# Reading a nanobody interface on a FeoA-like domain

An asparagine offers its polar amide from one strand of this site, while nearby helices present phenylalanine, leucine and methionine. The target is a bacterial ferrous iron transporter FeoA-like domain-containing protein, and the binder is a 124-residue nanobody.

Target sequence: MMPLSMANQGEPNIIKKVGGKDDVRSFLEKLGFVVGGTVTVISETNGNLIVNVKDSRVAIGKEMANKIMV

Starting nanobody: QVQLQESGGGLVQAGGSLRLSCAASGRTSSTYYMGWFRQAPGKEREFVAAVSRSGGSTYYADSVKGRFTISRDNAKNTVFLQMNSLKPEDTAVYYCAGGVLFPLGGSDDFVAYWGKGTQVTVSS

Folding the sequences together gives this model.
């Protein structure tokens, strides 16, 4: 189990855990960041990731990506 | 609870410039990304630009690259969109948006907070 910020680019990963406070976690889960969901890191620059989730490209910061374990 | 308030919209001639501002208030820790979408009449709302809290990462739709510049003043919790070389196709309601993540295309369902919008009209 590793944080999303450590995942290899282009490699699909299955989400194993979503941390964070209840309102942030609920928002992430609504958007497809759920246990069993798939996420792929497209790129990372200076602590900001572009990821693909539910066929959408989304910018997410390293601090938040660290709460998503794959 | 974040409130976003846009300003700076208006009427401008093609080739002109405008600067939009968006001030965030409330729980601003929830606006790691701030940015802009726009919606022309009869079209889907589309991504325009976004910037991370640090200002170190900026993202632009292909249609505005080289013409628009997004920037951020964290002391004022304010994001700016400098729009240069405006075209009639840029006419739209511009919405400020924010959240802990930011969609760069596709569905705007990923947007946590929206402003009320400001009209930009570019005449030929």
């Amino acid at each position: 189990m590793m944080p999303l910020s450590m995942a290899n680019q282009g490699e699909p990963n299955i989400i194993k855990k979503v941390g964070g406070k209840d309102d942030v976690r609920s928002f992430l889960e609504k958007l497809g960041f759920v246990v069993g969901g798939t996420v792929t890191v497209i790129s990372e620059t200076n602590g900001n990731l572009i990821v693909n989730v539910k066929d959408s490209r989304v910018a997410i910061g390293k601090e938040m990506a660290n709460k998503i374990m794959v | 609870q974040v409130q976003l308030q846009e300003s700076g919209g208006g009427l401008v001639q093609a080739g002109g410039s405008l600067r939009l501002s968006c001030a965030a208030s409330g729980r601003t820790s929830s606006t790691y990304y701030m940015g802009w979408f726009r919606q022309a009449p009869g079209k889907e709302r589309e991504f325009v630009a976004a910037v991370s809290r640090s200002g170190g990462s900026t993202y632009y739709a292909d249609s505005v690259k080289g013409r628009f510049t997004i920037s951020r003043d964290n002391a004022k919790n304010t994001v700016f969109l400098q729009m240069n070389s405006l075209k009639p196709e840029d006419t739209a309601v511009y919405y400020c948006a924010g959240g802990v993540l930011f969609p760069l295309g596709g569905s705007d369902d990923f947007v946590a907070y929206w402003g009320k919008g400001t009209q930009v009209t570019v005449s030929s």

The structures are models, and every effect on binding is a computed estimate awaiting experiment. Numbering runs sequentially along each chain, without an antibody numbering scheme. Each step changes the binder and is compared with the running best, initially the starting design.

## 1. P103A

Can alanine replace a proline in CDR3? With P103A, predicted affinity decreases. The binder's Pro103 only grazes target Arg57 and Val58, yet the variant has no reliable modeled pose. Such light contact explains little; proline may matter because its ring restricts the loop's shape.

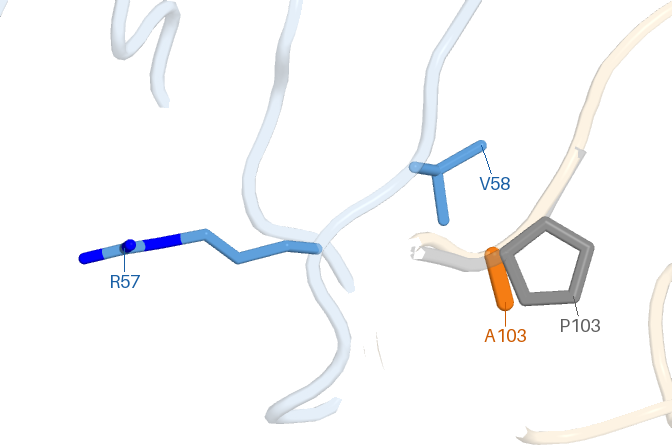
P103A beside target Arg57 and Val58, with the old side chain gray, the new one orange and target residues blue. Dashes in these pictures mark polar contacts in a single prediction; the text goes by what most predictions agree on, which may be fewer bonds.

## 2. Y33L + S57Y

What if CDR1 gives up a tyrosine and CDR2 gains one? Y33L + S57Y ranks lower, and its placement is uncertain. The binder's Tyr33 hydrogen-bonds to target Asn48 and the backbone of Ile60 and Gly61, while lying against Ala59, Ile60 and Gly61. Binder Ser57 also bonds to Asn48. Leucine has no hydroxyl and tyrosine is much bulkier than serine, so either change could be responsible.

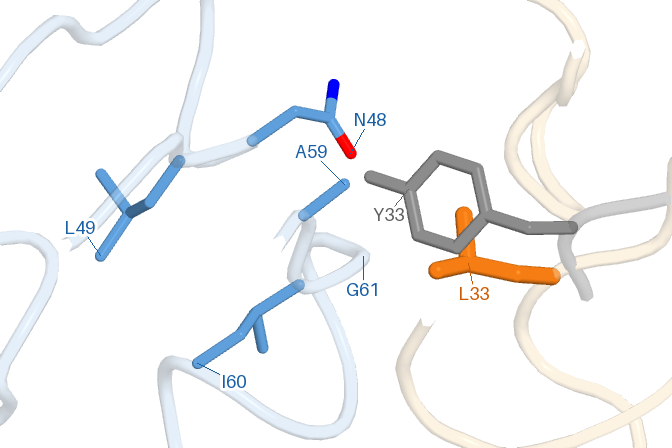
Y33L near target Asn48, Ala59, Ile60 and Gly61.

## 3. Y33R + S107G

How about arginine in CDR1 and glycine in CDR3? Computed binding goes down sharply with Y33R + S107G, and no dependable pose emerges. Arginine can donate hydrogen bonds, but its flexible, charged chain may be a poor substitute for a ring against target Ala59 and Ile60. Binder Ser107 only brushes target Ser56, though glycine could loosen the loop.

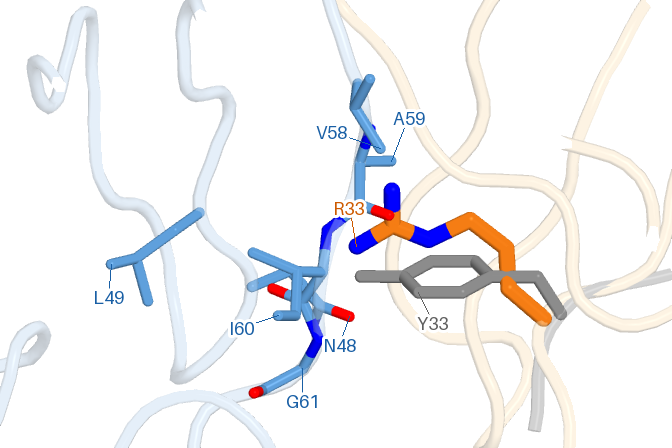
Y33R laid onto the earlier design's pose, near target Asn48, Ala59, Ile60 and Gly61.

## 4. P103N + G105F

What do two larger side chains do in CDR3? Predicted affinity is far lower for P103N + G105F. Binder Pro103 and Gly105 both have only glancing contact with target Arg57, and the variant cannot be placed with confidence. Proline and glycine have unusual backbone preferences, so replacing them plausibly disturbs the loop.

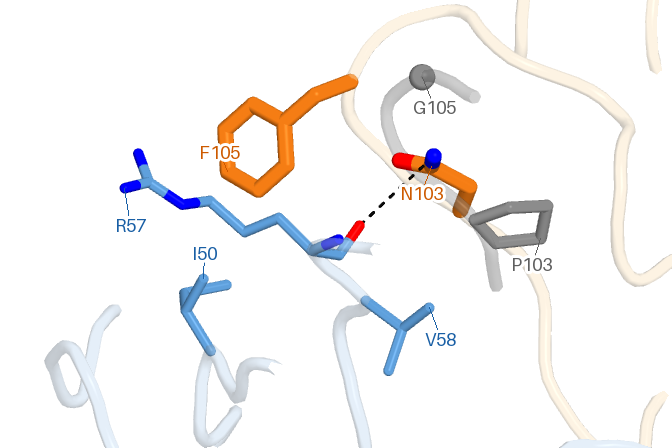
P103N + G105F with target Ile50, Arg57 and Val58.

## 5. Y33L + V111Y

Does leucine at 33 fare differently with another partner? Y33L + V111Y ranks far lower, without a trustworthy pose. Binder Val111 has no consistent contact with the target, whereas leucine again removes the hydroxyl that Tyr33 offers to target Asn48. The deeper fall than in step 2 suggests that the partner change matters too.

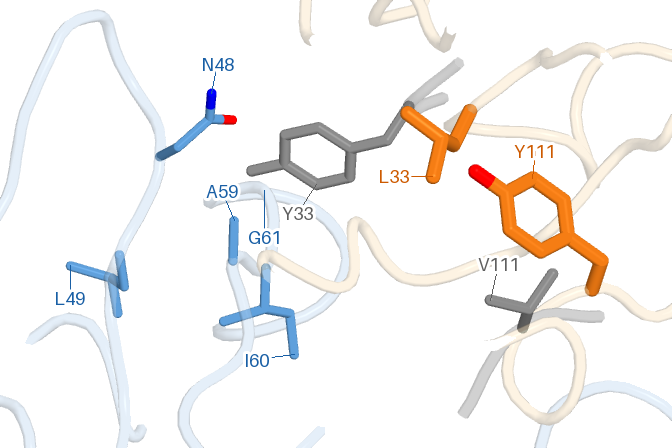
The Y33L + V111Y variant around target Asn48, Ala59, Ile60 and Gly61.

## 6. Y32N + Y59L

What about the tyrosines at 32 and 59? Y32N + Y59L lowers predicted affinity and leaves the binding geometry unresolved. Binder Tyr32 bonds to target Asn48 and touches Gly61, while binder Tyr59 covers target Ile50 and Ala59. The smaller replacements may not reach those partners, but their effects cannot be separated.

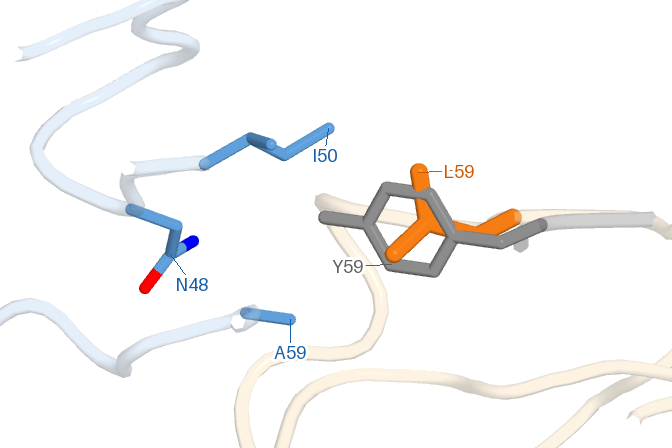
Y59L beside target Asn48, Ile50 and Ala59.

## 7. F102H

Can one aromatic ring stand in for another? With F102H, computed binding goes down, and the pose becomes doubtful. Binder Phe102 makes a backbone-to-backbone hydrogen bond with target Ala59, which histidine could also make. The contacts therefore do not explain the loss; the less polar phenyl ring may help support the loop.

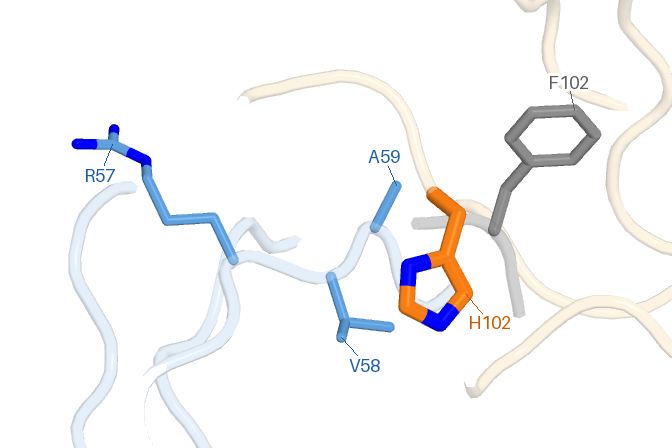
F102H laid onto the earlier design's pose, beside target Arg57, Val58 and Ala59.

## 8. A112V

What happens when alanine grows into valine? A112V ranks lower. Binder Ala112 rests against Phe27 on a target helix, and the valine variant finds no convincing pose. A branched side chain may be too bulky where a methyl group already reaches the ring.

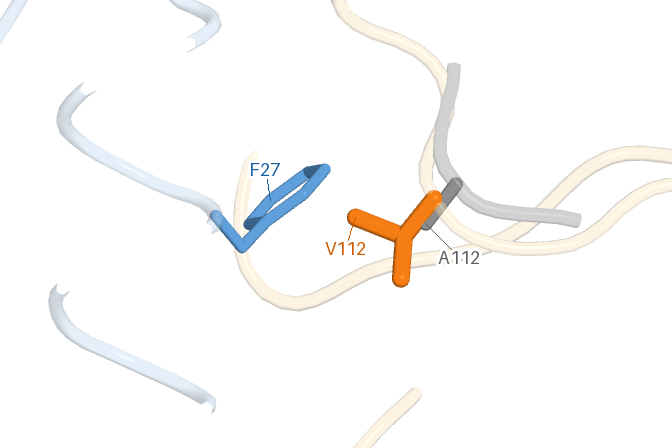
A112V next to target Phe27.

## 9. Y33I + L104G

Can isoleucine serve at 33, with glycine at 104? Predicted affinity decreases steeply for Y33I + L104G, with no credible pose. Binder Leu104 covers target Ile50 and Ala59, and its backbone bonds to that of Arg57. Glycine removes the covering side chain, while isoleucine lacks Tyr33's hydroxyl, so both packing and hydrogen bonding may suffer.

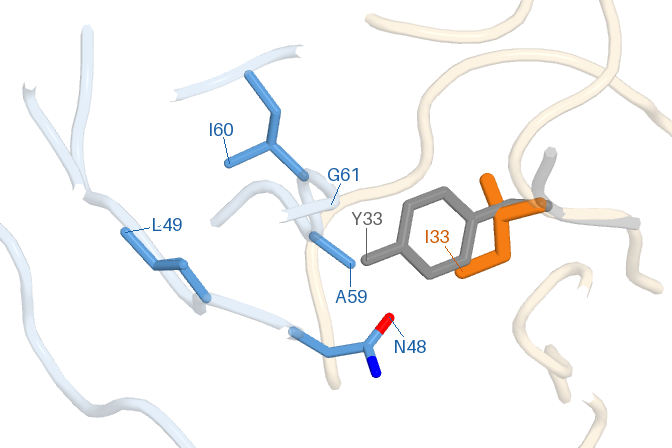
Y33I laid onto the earlier design's pose, near target Asn48, Ala59, Ile60 and Gly61.

## 10. Y33Q + G105L

What about glutamine at 33 and leucine at 105? Y33Q + G105L ranks far lower, and the model cannot settle on a placement. Glutamine can hydrogen-bond, but has no ring to lay against target Ala59 and Ile60. Leucine may also strain the binder's loop where Gly105 skims target Arg57.

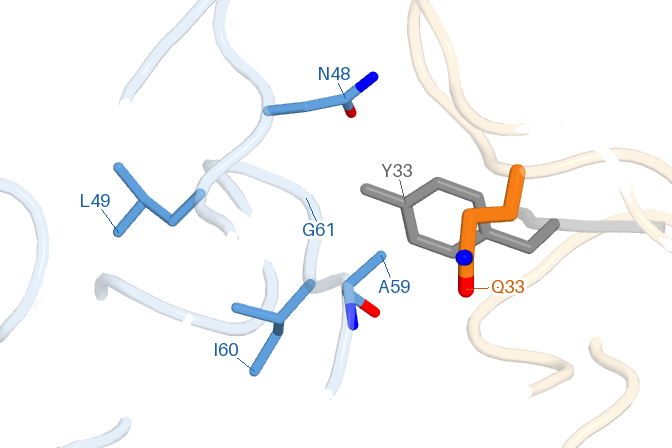
Y33Q near target Asn48, Ala59, Ile60 and Gly61.

## 11. S57T

Does one extra methyl group in CDR2 matter? With S57T, predicted affinity increases, and this becomes the running best. Like serine, the binder's Thr57 touches and hydrogen-bonds to target Asn48, and binder Tyr33 now also leans against that asparagine. Threonine keeps the hydroxyl while adding a branch, which may steady this polar cluster.

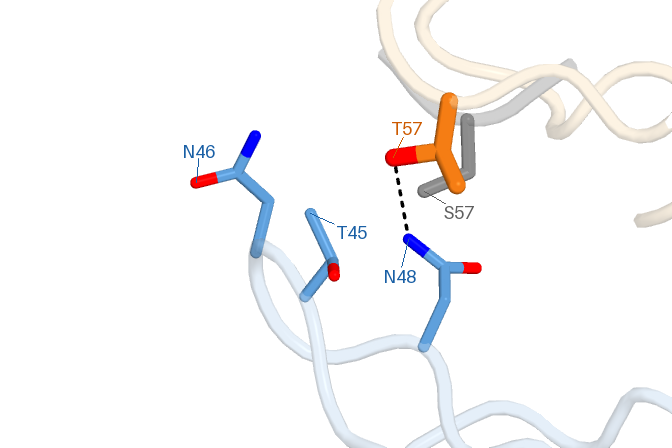
S57T with target Thr45, Asn46 and Asn48.

## 12. S107N

What if a CDR3 serine becomes asparagine? Computed binding goes up with S107N, and the change is carried forward. Where binder Ser107 hardly meets target Ser56, Asn107 forms a hydrogen bond, presumably because its amide reaches farther. Binder Phe110 also regains a contact with Ser56 seen in the starting design.

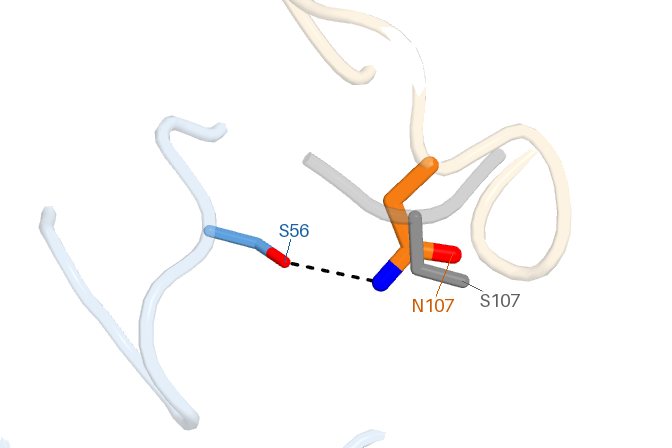
S107N beside target Ser56.

## 13. V100I

How does a slightly longer branched side chain do at 100? V100I leaves predicted affinity about the same, so the running best keeps valine. Both residues contact Phe27 and Met64 on the target's helices. This nonpolar patch seems to accept either, and the extra carbon finds no new partner.

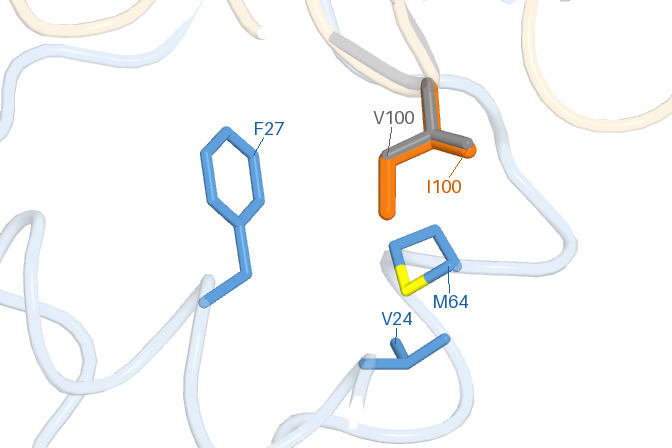
V100I among target Val24, Phe27 and Met64.

## 14. V100I + L104I

And with isoleucine at both 100 and 104? V100I + L104I ranks higher, and both changes enter the running best. Binder Ile100 keeps target Met64 but loses Phe27. Ile104 keeps target Ile50 and the backbone bond to Arg57, but loses Ala59. Binder Gly105 gains its own backbone bond to Arg57, while Tyr32 loses its bond to target Asn48.

Since V100I alone is neutral, the gain probably comes from L104I or the combination. Isoleucine favors an extended backbone, which may help the loop pair with the target strand.

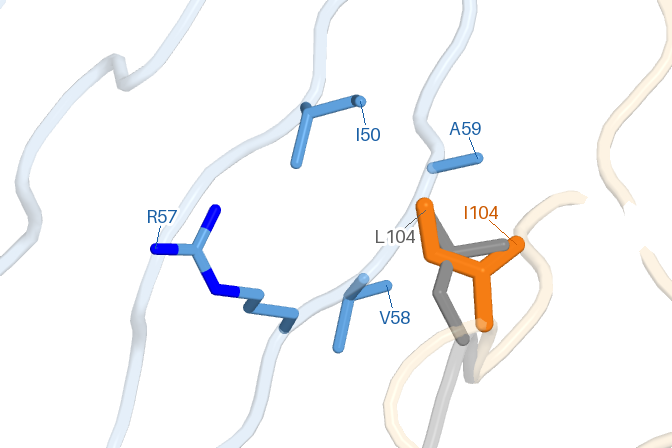
L104I with target Ile50, Arg57, Val58 and Ala59.

## 15. Y32P + Y59R

What do proline at 32 and arginine at 59 bring? Predicted affinity is much lower with Y32P + Y59R, and the pose is unreliable. Binder Tyr32 by now touches only target Gly61, but proline could distort CDR1. Arginine puts a charge where binder Tyr59 covers nonpolar target Ile50 and Ala59. Either could account for the fall.

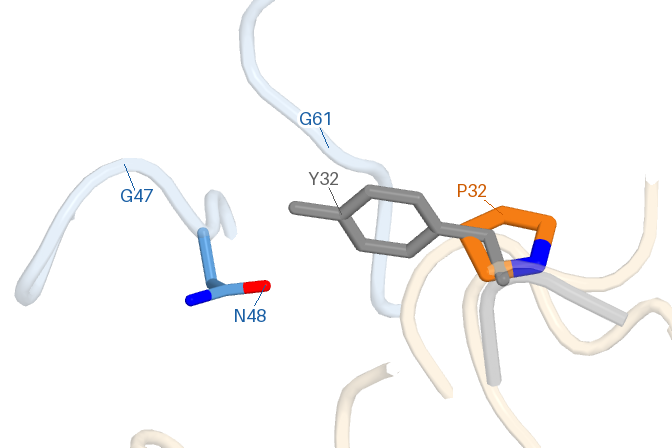
Y32P laid onto the earlier design's pose, near target Gly47, Asn48 and Gly61.

## 16. Y33F + L101G

What follows from trimming a hydroxyl at 33 and a whole side chain at 101? Computed binding goes down a long way with Y33F + L101G. The binder's new phenylalanine still lies against target Asn48, Ala59 and Ile60, but the hydrogen bonds to Asn48 and the backbone of Ile60 and Gly61 vanish.

Binder Leu101 nestles among target Phe27, Leu31, Phe33 and Val58, whereas glycine only skims Leu31 and Ala59. Binder Tyr32 returns to Asn48, and Phe110 trades target Val58 for Lys30, apparently without making up the loss.

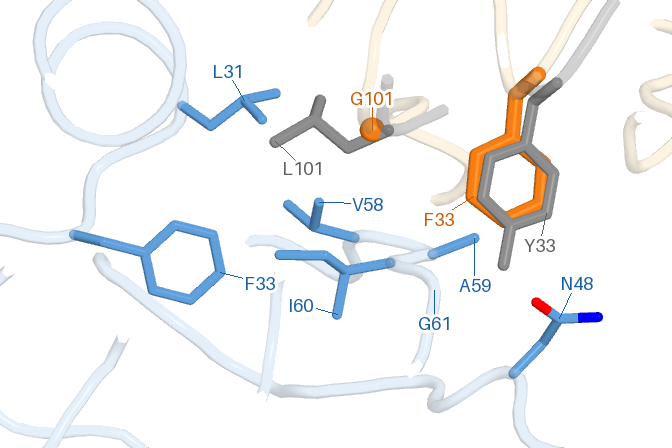
Y33F + L101G with target Leu31, Phe33, Asn48, Val58, Ile60 and Gly61.

## 17. L101G + F110M

How does glycine at 101 fare alongside methionine at 110? Predicted affinity is higher for L101G + F110M, which becomes the running best. Gly101 again gives up leucine's packing. Binder Met110 keeps target Leu31 and Ser56 but lacks phenylalanine's contacts with Val53 and Val58. Binder Tyr113 gains target Phe27, and Tyr32 leaves Gly61.

The lost contacts do not explain a gain; perhaps a slimmer CDR3 settles differently against the helix. Neither change is tested alone, but glycine's acceptance here points to Tyr33's missing hydroxyl as the likelier problem in step 16.

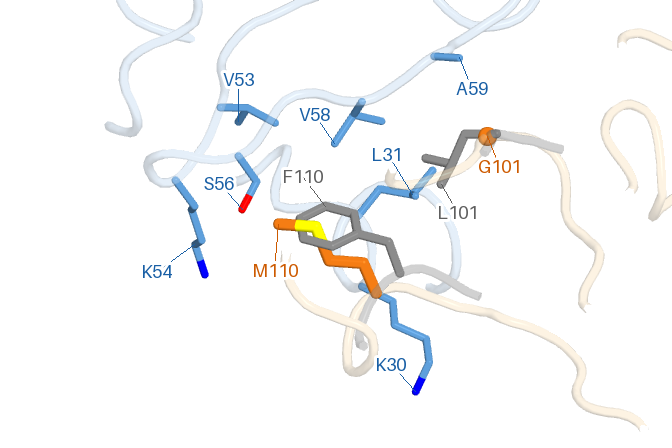
L101G + F110M with target Leu31, Val53, Ser56, Val58 and Ala59.

## 18. I104D

What does a negative charge do at 104? I104D ranks far lower, with no secure pose, and isoleucine stays. Binder Ile104 lies against target Ile50 and Arg57, bonding to the latter's backbone. Aspartate might seem a natural partner for arginine, but it removes nonpolar cover from Ile50 and is a poor strand former, which probably outweighs any attraction.

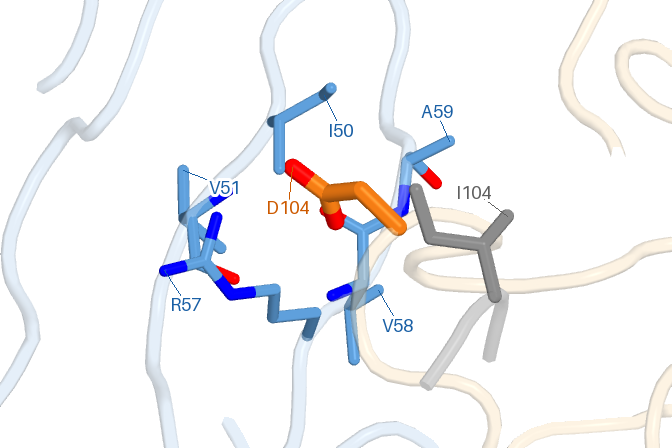
I104D laid onto the earlier design's pose, near target Ile50, Arg57 and Ala59.

## What does this target want?

The best design overall comes from step 17 and carries S57T + V100I + L101G + L104I + S107N + F110M. It ranks far higher than the start, and its interface is modeled with confidence.

Final nanobody: QVQLQESGGGLVQAGGSLRLSCAASGRTSSTYYMGWFRQAPGKEREFVAAVSRSGGTTYYADSVKGRFTISRDNAKNTVFLQMNSLKPEDTAVYYCAGGIGFPIGGNDDMVAYWGKGTQVTVSS

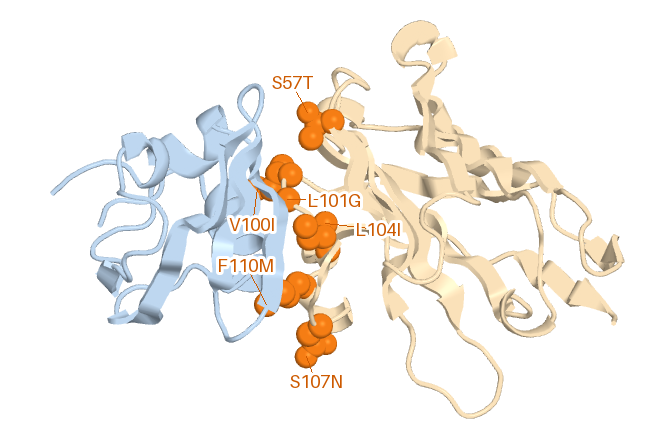
The final complex, with the target pale blue, the binder pale orange and side chains that differ from the start as orange spheres.

Around target Asn48, the predictions favor hydroxyl groups: threonine at binder position 57 and tyrosine at 33, which also bonds to the backbone of target Ile60 and Gly61. Every variant lacking Tyr33 ranks lower, although each carries a second change.

Along the target's Arg57 to Ala59 strand, they favor backbone pairing through binder Phe102, Ile104 and Gly105, with Pro103 retained. Binder Ile104 and Tyr59 supply nonpolar cover for target Ile50. Asparagine at binder position 107 helps when introduced, though its bond to target Ser56 is not a clear feature of the final model.

At the helices, they favor moderate hydrophobic bulk. Binder Ile100 meets target Phe27, Leu28 and Met64 in the final model, Ala112 and Tyr113 flank Phe27, and Met110, introduced together with Gly101, meets Leu31.

The predictions argue against charge near target Ile50, valine at binder position 112, histidine at 102, and replacing Tyr33, Pro103 or Gly105. They favor keeping the hydrogen-bonding framework and adjusting the side chains around it.